# An antibody Fv against a RelE/ParE family toxin

A tyrosine in a surface loop marked this site on a type II toxin-antitoxin system RelE/ParE family toxin from Flavobacteriaceae. Both chains of the starting Fv met that loop, and VH also reached the neighbouring strands.

Target sequence: MGVYKLSSKASVDIAEIFEYGISKFGLNQARYYLKEMEECFTMLPVRPELRREAFYLYKSLYRYRFKSHVIFYTLDGNEAFIIRVLGQYMDFSKHI

Starting Fv: VH: EVQLVESGGVLVKPGGSLKLSCAASGFPLSNFLMSWVRQTPEKRLEWVATIDLIFGGTYYTDDVKGRFTVSRDNARNNLFLQMSHLRSEDTGIYYCSRIDYDTVSLFWGRGTTLTVSS VL: DIQMTQSPTSLSVSVGETVTITCRISENAKKYLAWYQQKEGKSPQLLVYAASNLADGVPSRFSGSGSGTQYSLKINSLQSEDFGNYYCQHIKQGIVTFGGGTKVEIK

This is the structural model for those sequences.
Amino acid sequence: MGVYKLSSKASVDIAEIFEYGISKFGLNQARYYLKEMEECFTMLPVRPELRREAFYLYKSLYRYRFKSHVIFYTLDGNEAFIIRVLGQYMDFSKHI
Amino acid sequence: EVQLVESGGVLVKPGGSLKLSCAASGFPLSNFLMSWVRQTPEKRLEWVATIDLIFGGTYYTDDVKGRFTVSRDNARNNLFLQMSHLRSEDTGIYYCSRIDYDTVSLFWGRGTTLTVSS
Amino acid sequence: DIQMTQSPTSLSVSVGETVTITCRISENAKKYLAWYQQKEGKSPQLLVYAASNLADGVPSRFSGSGSGTQYSLKINSLQSEDFGNYYCQHIKQGIVTFGGGTKVEIK
């Protein structure tokens, strides 16, 4: 398994995902989703078949679709640097 | 469903100012790279600006730098193009677009028409 | 700066003919090249992405090819609904570049 680090923006992204998950699905499901996501972060540097190039956006940038989110990251050997974790749907924008 | 709807295009005199709006639905625009593209009366497509939400920043084509500003309102899921010192060469249809990561292509709005004429 | 040269600028053709539109780019586009069709009064519509992949719902008479600095869009057995404007497009680091366009019209 590899290692990972989070950017400041990725940390905020993950916190917002967790808070949304609590409100929609409850604490247990939100914790499980984050656990699977963190496991995904450790796999990215050691499983080349999971990588998708995003060089058309930024040099050395990779993307990976994790469920309803896209993980943007860079690699340094066995370490993934997680740049952003971005939702692809309007779930967070539906505000009453 | 994903939609982009531009508005605000009108007739403006040279030297004037105008703000274009783009309402995004079906996706959170703050999570994508968004662009403005214009089409001239001669049917040429010209990139105007991109707002980069992955690393931050705004980029502009050279002939609009200092005159145009792209911005957003995340709470309302709106993108804006603030324009000043308008010239007749700015006349055209302005499209809001989203850069699609999977296809490496643009998803286009409906367009709004700006005419700069005395 | 990336330069994109699209040719021809216009074509006058009959239904049933085969047309080829080319796009030259000043650097290796790494197949990050898309083709759009625009009909009068409409927004551009995606035909081909990543040089050779046909977008959903696009008829199989359209095909894209190319690599490096040169790309082509081919329309086999052109139909009456295929008249309009065609554009190639490249994206590099969030900057979008377009070809000059090709008007395909009835002879």

All structures and outcomes were computed, and none was confirmed by experiment. Numbering is sequential along each chain. Binder residues carry VH or VL, and all others belong to the target. The parent is the best design at each point.

## The CDR-H2 tip and the surrounding loops

The first design combined VH L53P and VL Q93E. VH Leu53 had made a backbone hydrogen bond to Arg84, while VL Gln93 had paired backbones with Tyr56 and packed on Leu57. Predicted affinity rose, and this became the parent. Both new residues kept those contacts, and VH Pro28 gained Gln88. Proline may have stiffened CDR-H2, but the contacts explained little, and neither substitution was tested alone.

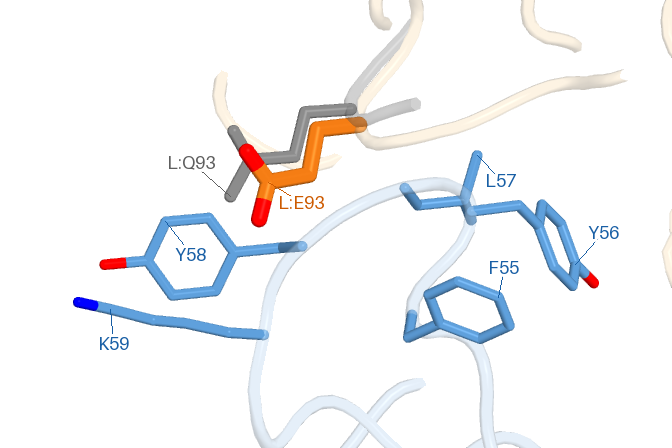
VL Q93E beside target residues Phe55 to Lys59, with the old side chain gray, the new one orange and the target blue. The close-ups each come from a single predicted structure, whose polar contacts are dashed; a bond that most other predictions lack is treated as absent in the text.

The next design carried VH N31Q, F55Y and G56F. VH Asn31 had packed on Leu86 and bonded to the Gly87 backbone, VH Phe55 had lain against Tyr58, Leu61 and Ile83, and VH Gly56 had grazed Lys9. Predicted binding was impaired. VH Gln31 kept its contacts, VH Phe56 reached Lys9 and Tyr58 gained hydrogen bonds, but VH Tyr55 lost Leu61 and VH Pro28 lost Tyr89. The added hydroxyl may have suited that hydrophobic patch poorly.

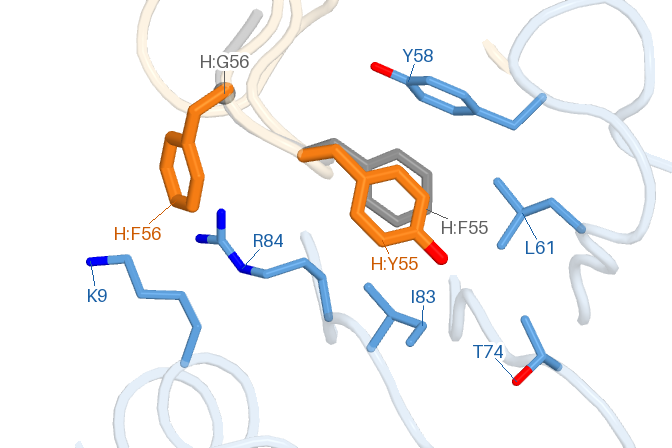
VH F55Y and G56F near target Lys9, Tyr58, Leu61 and Ile83.

VH G26N came with VL H90V and I91Q. VH Gly26 and VL His90 had only brushed Met90 and Phe55, respectively, whereas VL Ile91 had packed on Tyr56. The complex was predicted to form far less readily, and no reliable pose emerged. A polar amide may have been a poor replacement for the hydrophobic support under Tyr56.

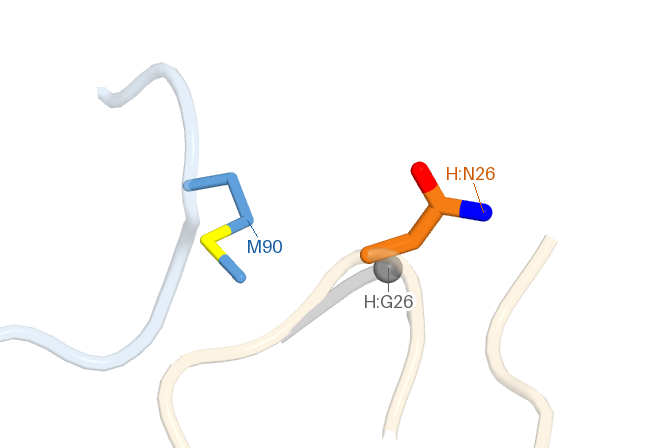
VH G26N near target Met90, overlaid on the parent's pose.

## CDR-H3 between Tyr56 and the strands

VH Y101N replaced a ring that had packed on Leu57, Phe72 and Gln88, at a position whose backbone bonded to Tyr56 and Arg63. Predicted affinity rose, giving a new parent. VH Asn101 hydrogen-bonded to Tyr56 and Gln88 and kept the backbone bond to Arg63. VH Asp52 engaged Tyr58 and VH Pro53 reached Leu57, although some contacts went, including the VH Asp102 salt bridge to Arg63. The small amide probably matched its polar neighbours better and let CDR-H2 settle against the target loop.

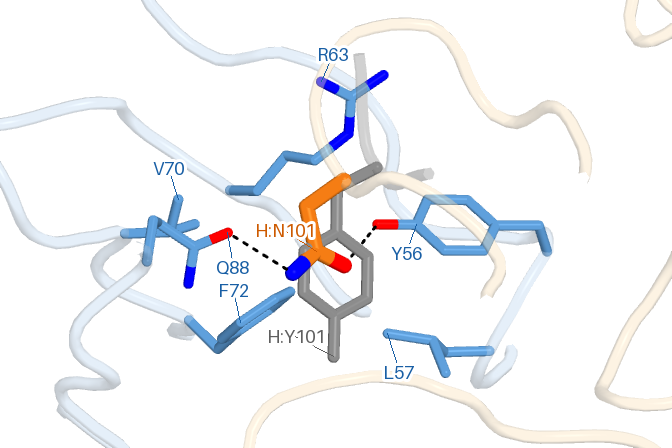
VH Y101N among target Tyr56, Leu57, Arg63, Phe72 and Gln88.

VH V104I enlarged a side chain that had rested on Tyr56. There was no net effect on predicted binding, and the parent stayed. VH Ile104 touched Arg63 as well as Tyr56, suggesting room for an extra carbon but little reward for it.

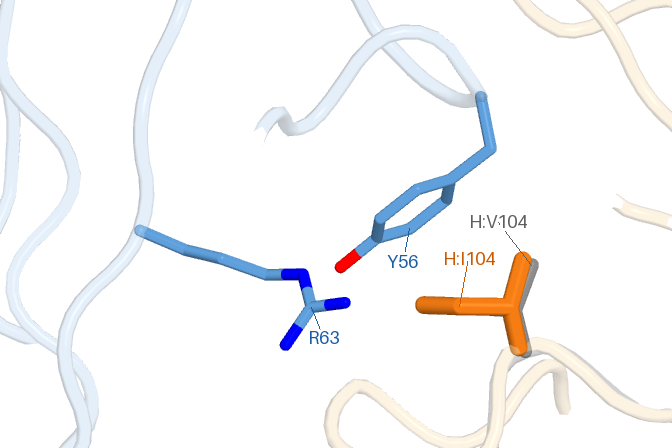
VH V104I beside target Tyr56 and Arg63.

## CDR-H2 and its neighbours around Leu57 and Tyr58

VH F32R and F55L replaced two rings, the first packed on Gln88 and the second on Tyr58 and Ile83. The complex was expected to form far less readily. The Fv could not be placed with confidence, perhaps because both a charged arginine and a smaller leucine lacked the flat packing face of phenylalanine.

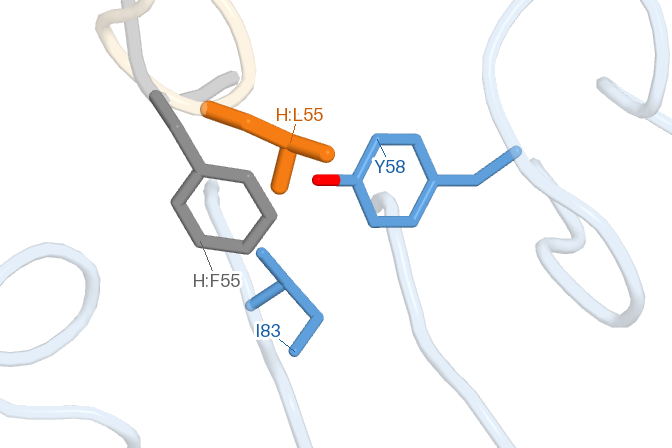
VH F55L beside target Tyr58 and Ile83.

Another design joined VH P53D, I54M and D102Q. VH Pro53 had packed on Leu57 and Leu86, and VH Ile54 on Leu57, Tyr58, Leu61, Phe72 and Arg84. Both had backbone bonds to Arg84, while VH Asp102 had a salt bridge to Arg65. Predicted affinity fell steeply, with no dependable pose. Placing a charge between leucines, reshaping a closely surrounded side chain and removing an ion pair could each have contributed.

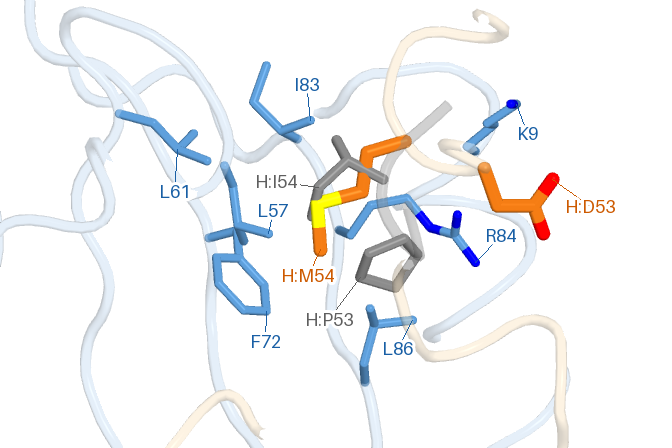
VH I54M and P53D near target Leu57, Leu61, Phe72, Arg84 and Leu86.

VH F32T was paired with VL G94Y. VH Phe32 had packed on Gln88, and VL Gly94 had paired backbones with Tyr56. Predicted binding was severely impaired. VH Thr32 held no steady contact, and VL Tyr94 packed on Leu57 but lost the backbone bond. VH Pro53 and VH Ile54 both left Leu57, so the new ring may have displaced them.

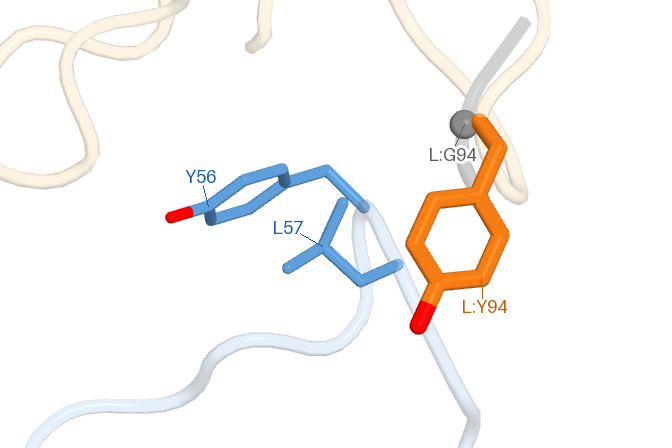
VL G94Y beside target Tyr56 and Leu57.

VH D52F and I54L came with VL G94A. VH Asp52 had hydrogen-bonded to Tyr58, VH Ile54 had sat in the hydrophobic patch around Leu57 and Phe72, and VL Gly94 had bonded to the Tyr56 backbone. The complex was predicted to form much less readily, and its arrangement was uncertain. Phenylalanine could not supply the aspartate's hydrogen bond, and leucine's different branching may have fitted poorly.

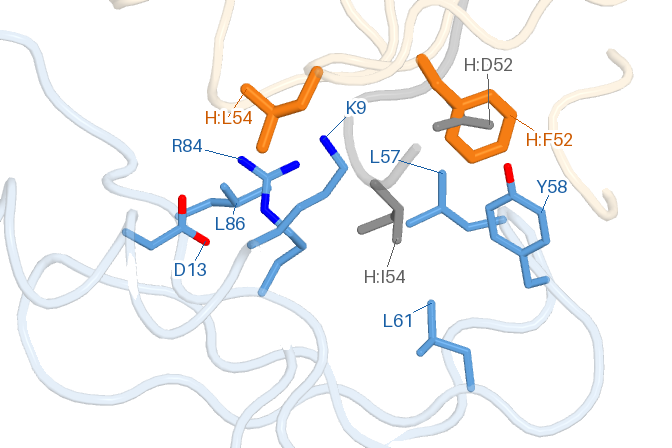
VH I54L and D52F near target Leu57, Tyr58, Leu61 and Arg84, overlaid on the parent's pose.

VH F55V and V104A were combined with VL K92S. VH Phe55 had spanned Tyr58 and Ile83, VH Val104 had packed on Tyr56, and VL Lys92 had skimmed Phe55 and Tyr56. Predicted affinity dropped sharply. VH Val55 no longer reached Ile83, while VH Ala104 kept Tyr56 and VL Ser92 touched Phe55. VH Asp102 regained its salt bridge to Arg63, but this apparently could not offset thinner packing around CDR-H2.

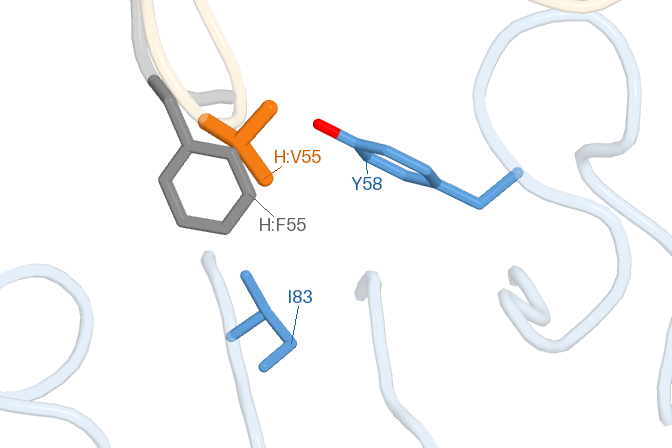
VH F55V beside target Tyr58 and Ile83.

## CDR-L3 along the target loop

VH F55W accompanied VL E93L and G94W. VH Phe55 had packed on Tyr58 and Ile83. VL Glu93 had paired backbones with Phe55 and Tyr56 and touched Tyr58 and Lys59, and VL Gly94 had bonded to Tyr56. Predicted binding suffered badly, and no trustworthy pose was found. Two tryptophans may have crowded the loop, while leucine removed a negative charge near Lys59.

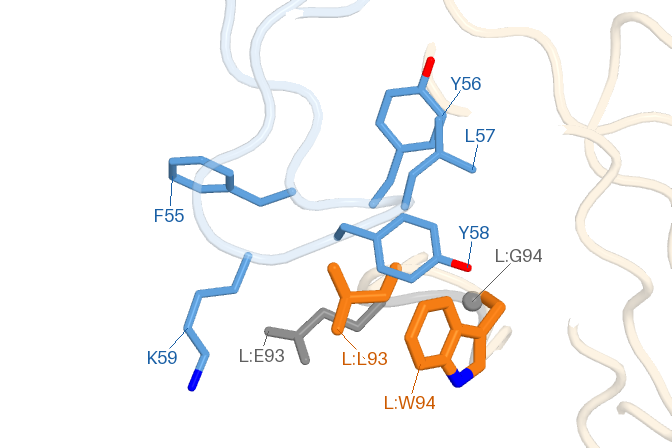
VL E93L and G94W along target Phe55 to Lys59, overlaid on the parent's pose.

VL K31N, K92V and G94H came together. VL Lys31 had made no lasting contact, VL Lys92 had skimmed Phe55 and Tyr56, and VL Gly94 had bonded to the Tyr56 backbone. The complex was predicted to form more readily, and this design became the parent. VL His94 kept that bond, added one to the Leu57 backbone and packed on Leu57 and Tyr58. VL Asn31 and VL Val92 still touched little or nothing, but VL Lys30 and VL Tyr32 gained contacts with Phe55. A compact ring able to hydrogen-bond plausibly suited the loop, though removing two positive charges may also have helped.

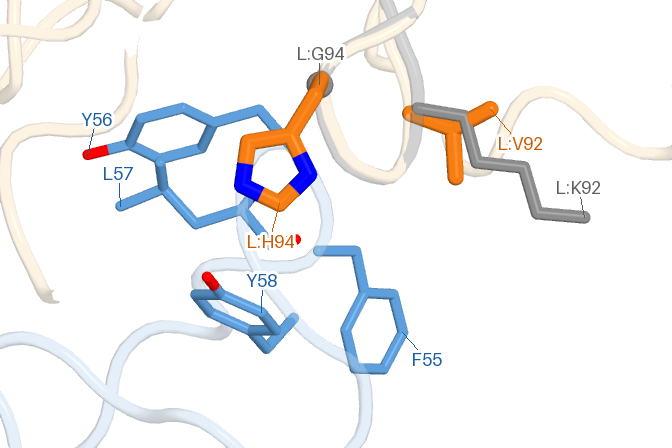
VL G94H and K92V along target Phe55, Tyr56, Leu57 and Tyr58.

## The arginines and the flanks of CDR-H3

VH I54L was combined with VH D102W. VH Ile54 had packed on Leu57, Tyr58, Phe72 and Arg84. VH Asp102 had made backbone bonds to Arg52 and Arg63 and a salt bridge to Arg65. Predicted affinity fell greatly, leaving no reliable pose. A bulky neutral ring probably suited three arginines poorly, though the leucine may have shared the blame.

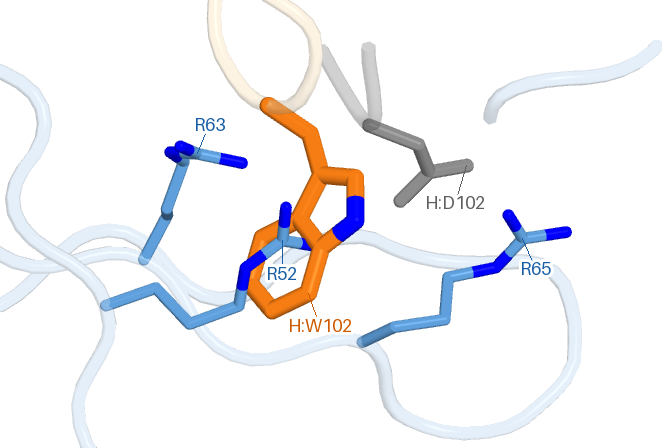
VH D102W among target Arg52, Arg63 and Arg65, overlaid on the parent's pose.

VH V104T was paired with VL V92P. VH Val104 had packed on Tyr56, and VL Val92 had lightly touched Phe55 and Tyr56. Predicted binding was heavily impaired, and the pose was uncertain. Threonine brought a hydroxyl to a packing position, and proline may have bent CDR-L3 just before its backbone bonds to the target.

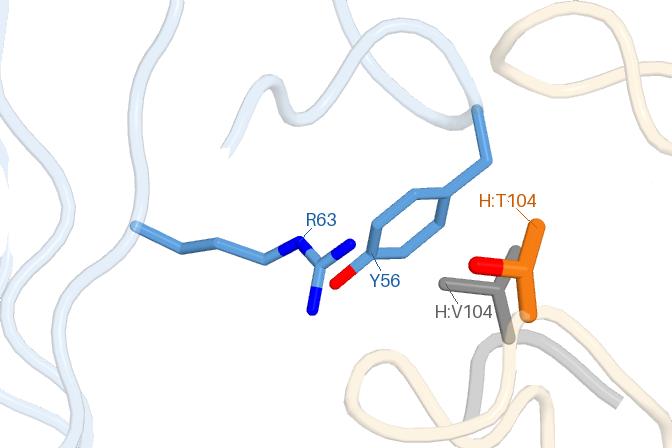
VH V104T beside target Tyr56 and Arg63, overlaid on the parent's pose.

VH F32W, F55M and N101W formed another design. VH Phe32 had packed on Gln88, and VH Phe55 on Lys9, Tyr58 and Ile83. VH Asn101 had bonded to Tyr56, Gln88 and Arg63 and touched Phe72. The complex was expected to form far less readily. VH Trp32 kept Gln88, but VH Met55 retained only Tyr58. VH Trp101 packed on Val70, Phe72, Leu86 and Gln88 while losing the side-chain hydrogen bonds, and VH Ile54 lost its backbone bond to Arg84. Bulk in CDR-H3 may have pushed CDR-H2 out of place.

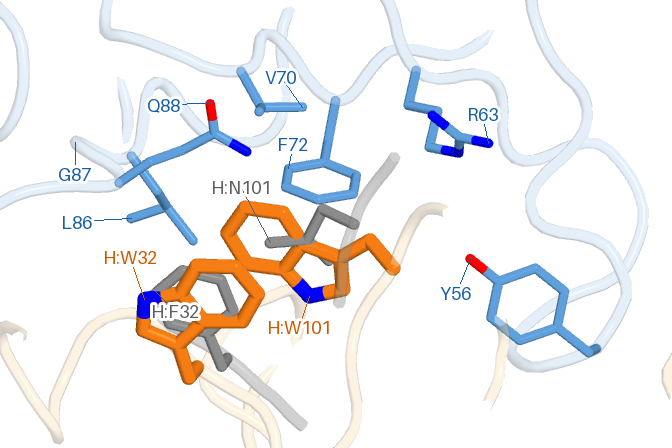
VH N101W and F32W near target Tyr56, Val70, Phe72, Leu86 and Gln88.

## The interface as a whole

The best design carried VH L53P and Y101N with VL K31N, K92V, Q93E and G94H. It was predicted to bind far better than the starting Fv, with a confidently modelled interface.

Final Fv: VH: EVQLVESGGVLVKPGGSLKLSCAASGFPLSNFLMSWVRQTPEKRLEWVATIDPIFGGTYYTDDVKGRFTVSRDNARNNLFLQMSHLRSEDTGIYYCSRIDNDTVSLFWGRGTTLTVSS VL: DIQMTQSPTSLSVSVGETVTITCRISENAKNYLAWYQQKEGKSPQLLVYAASNLADGVPSRFSGSGSGTQYSLKINSLQSEDFGNYYCQHIVEHIVTFGGGTKVEIK

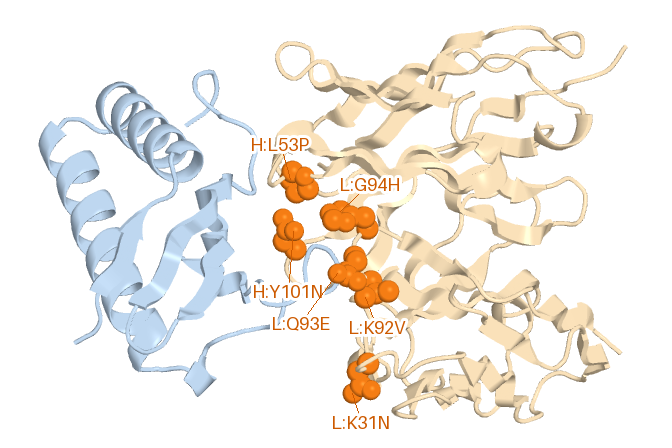
The final complex, with the target pale blue, the binder pale orange and side chains that differ from the start as orange spheres.

The predictions favored gripping the Phe55 to Tyr58 loop with both chains. VL Glu93 and VL His94 paired with its backbone, VL Tyr32, VL Ile91 and valine or isoleucine at VH 104 packed around Tyr56, and VH Asp52 bonded to Tyr58. Toward the strands, they favored proline, isoleucine and phenylalanine at VH 53 to 55, phenylalanine at VH 32 against Gln88, and aspartate at VH 102 facing the arginines. The only isolated gain came from a small hydrogen-bonding amide at VH 101.

The changes to avoid, all inferred from combined substitutions, were large aromatics at VH 101 or VL 94, replacement of VH Ile54 or VH Phe55, loss of the VH 102 charge, and anything that disturbed CDR-L3's backbone pairing with Tyr56.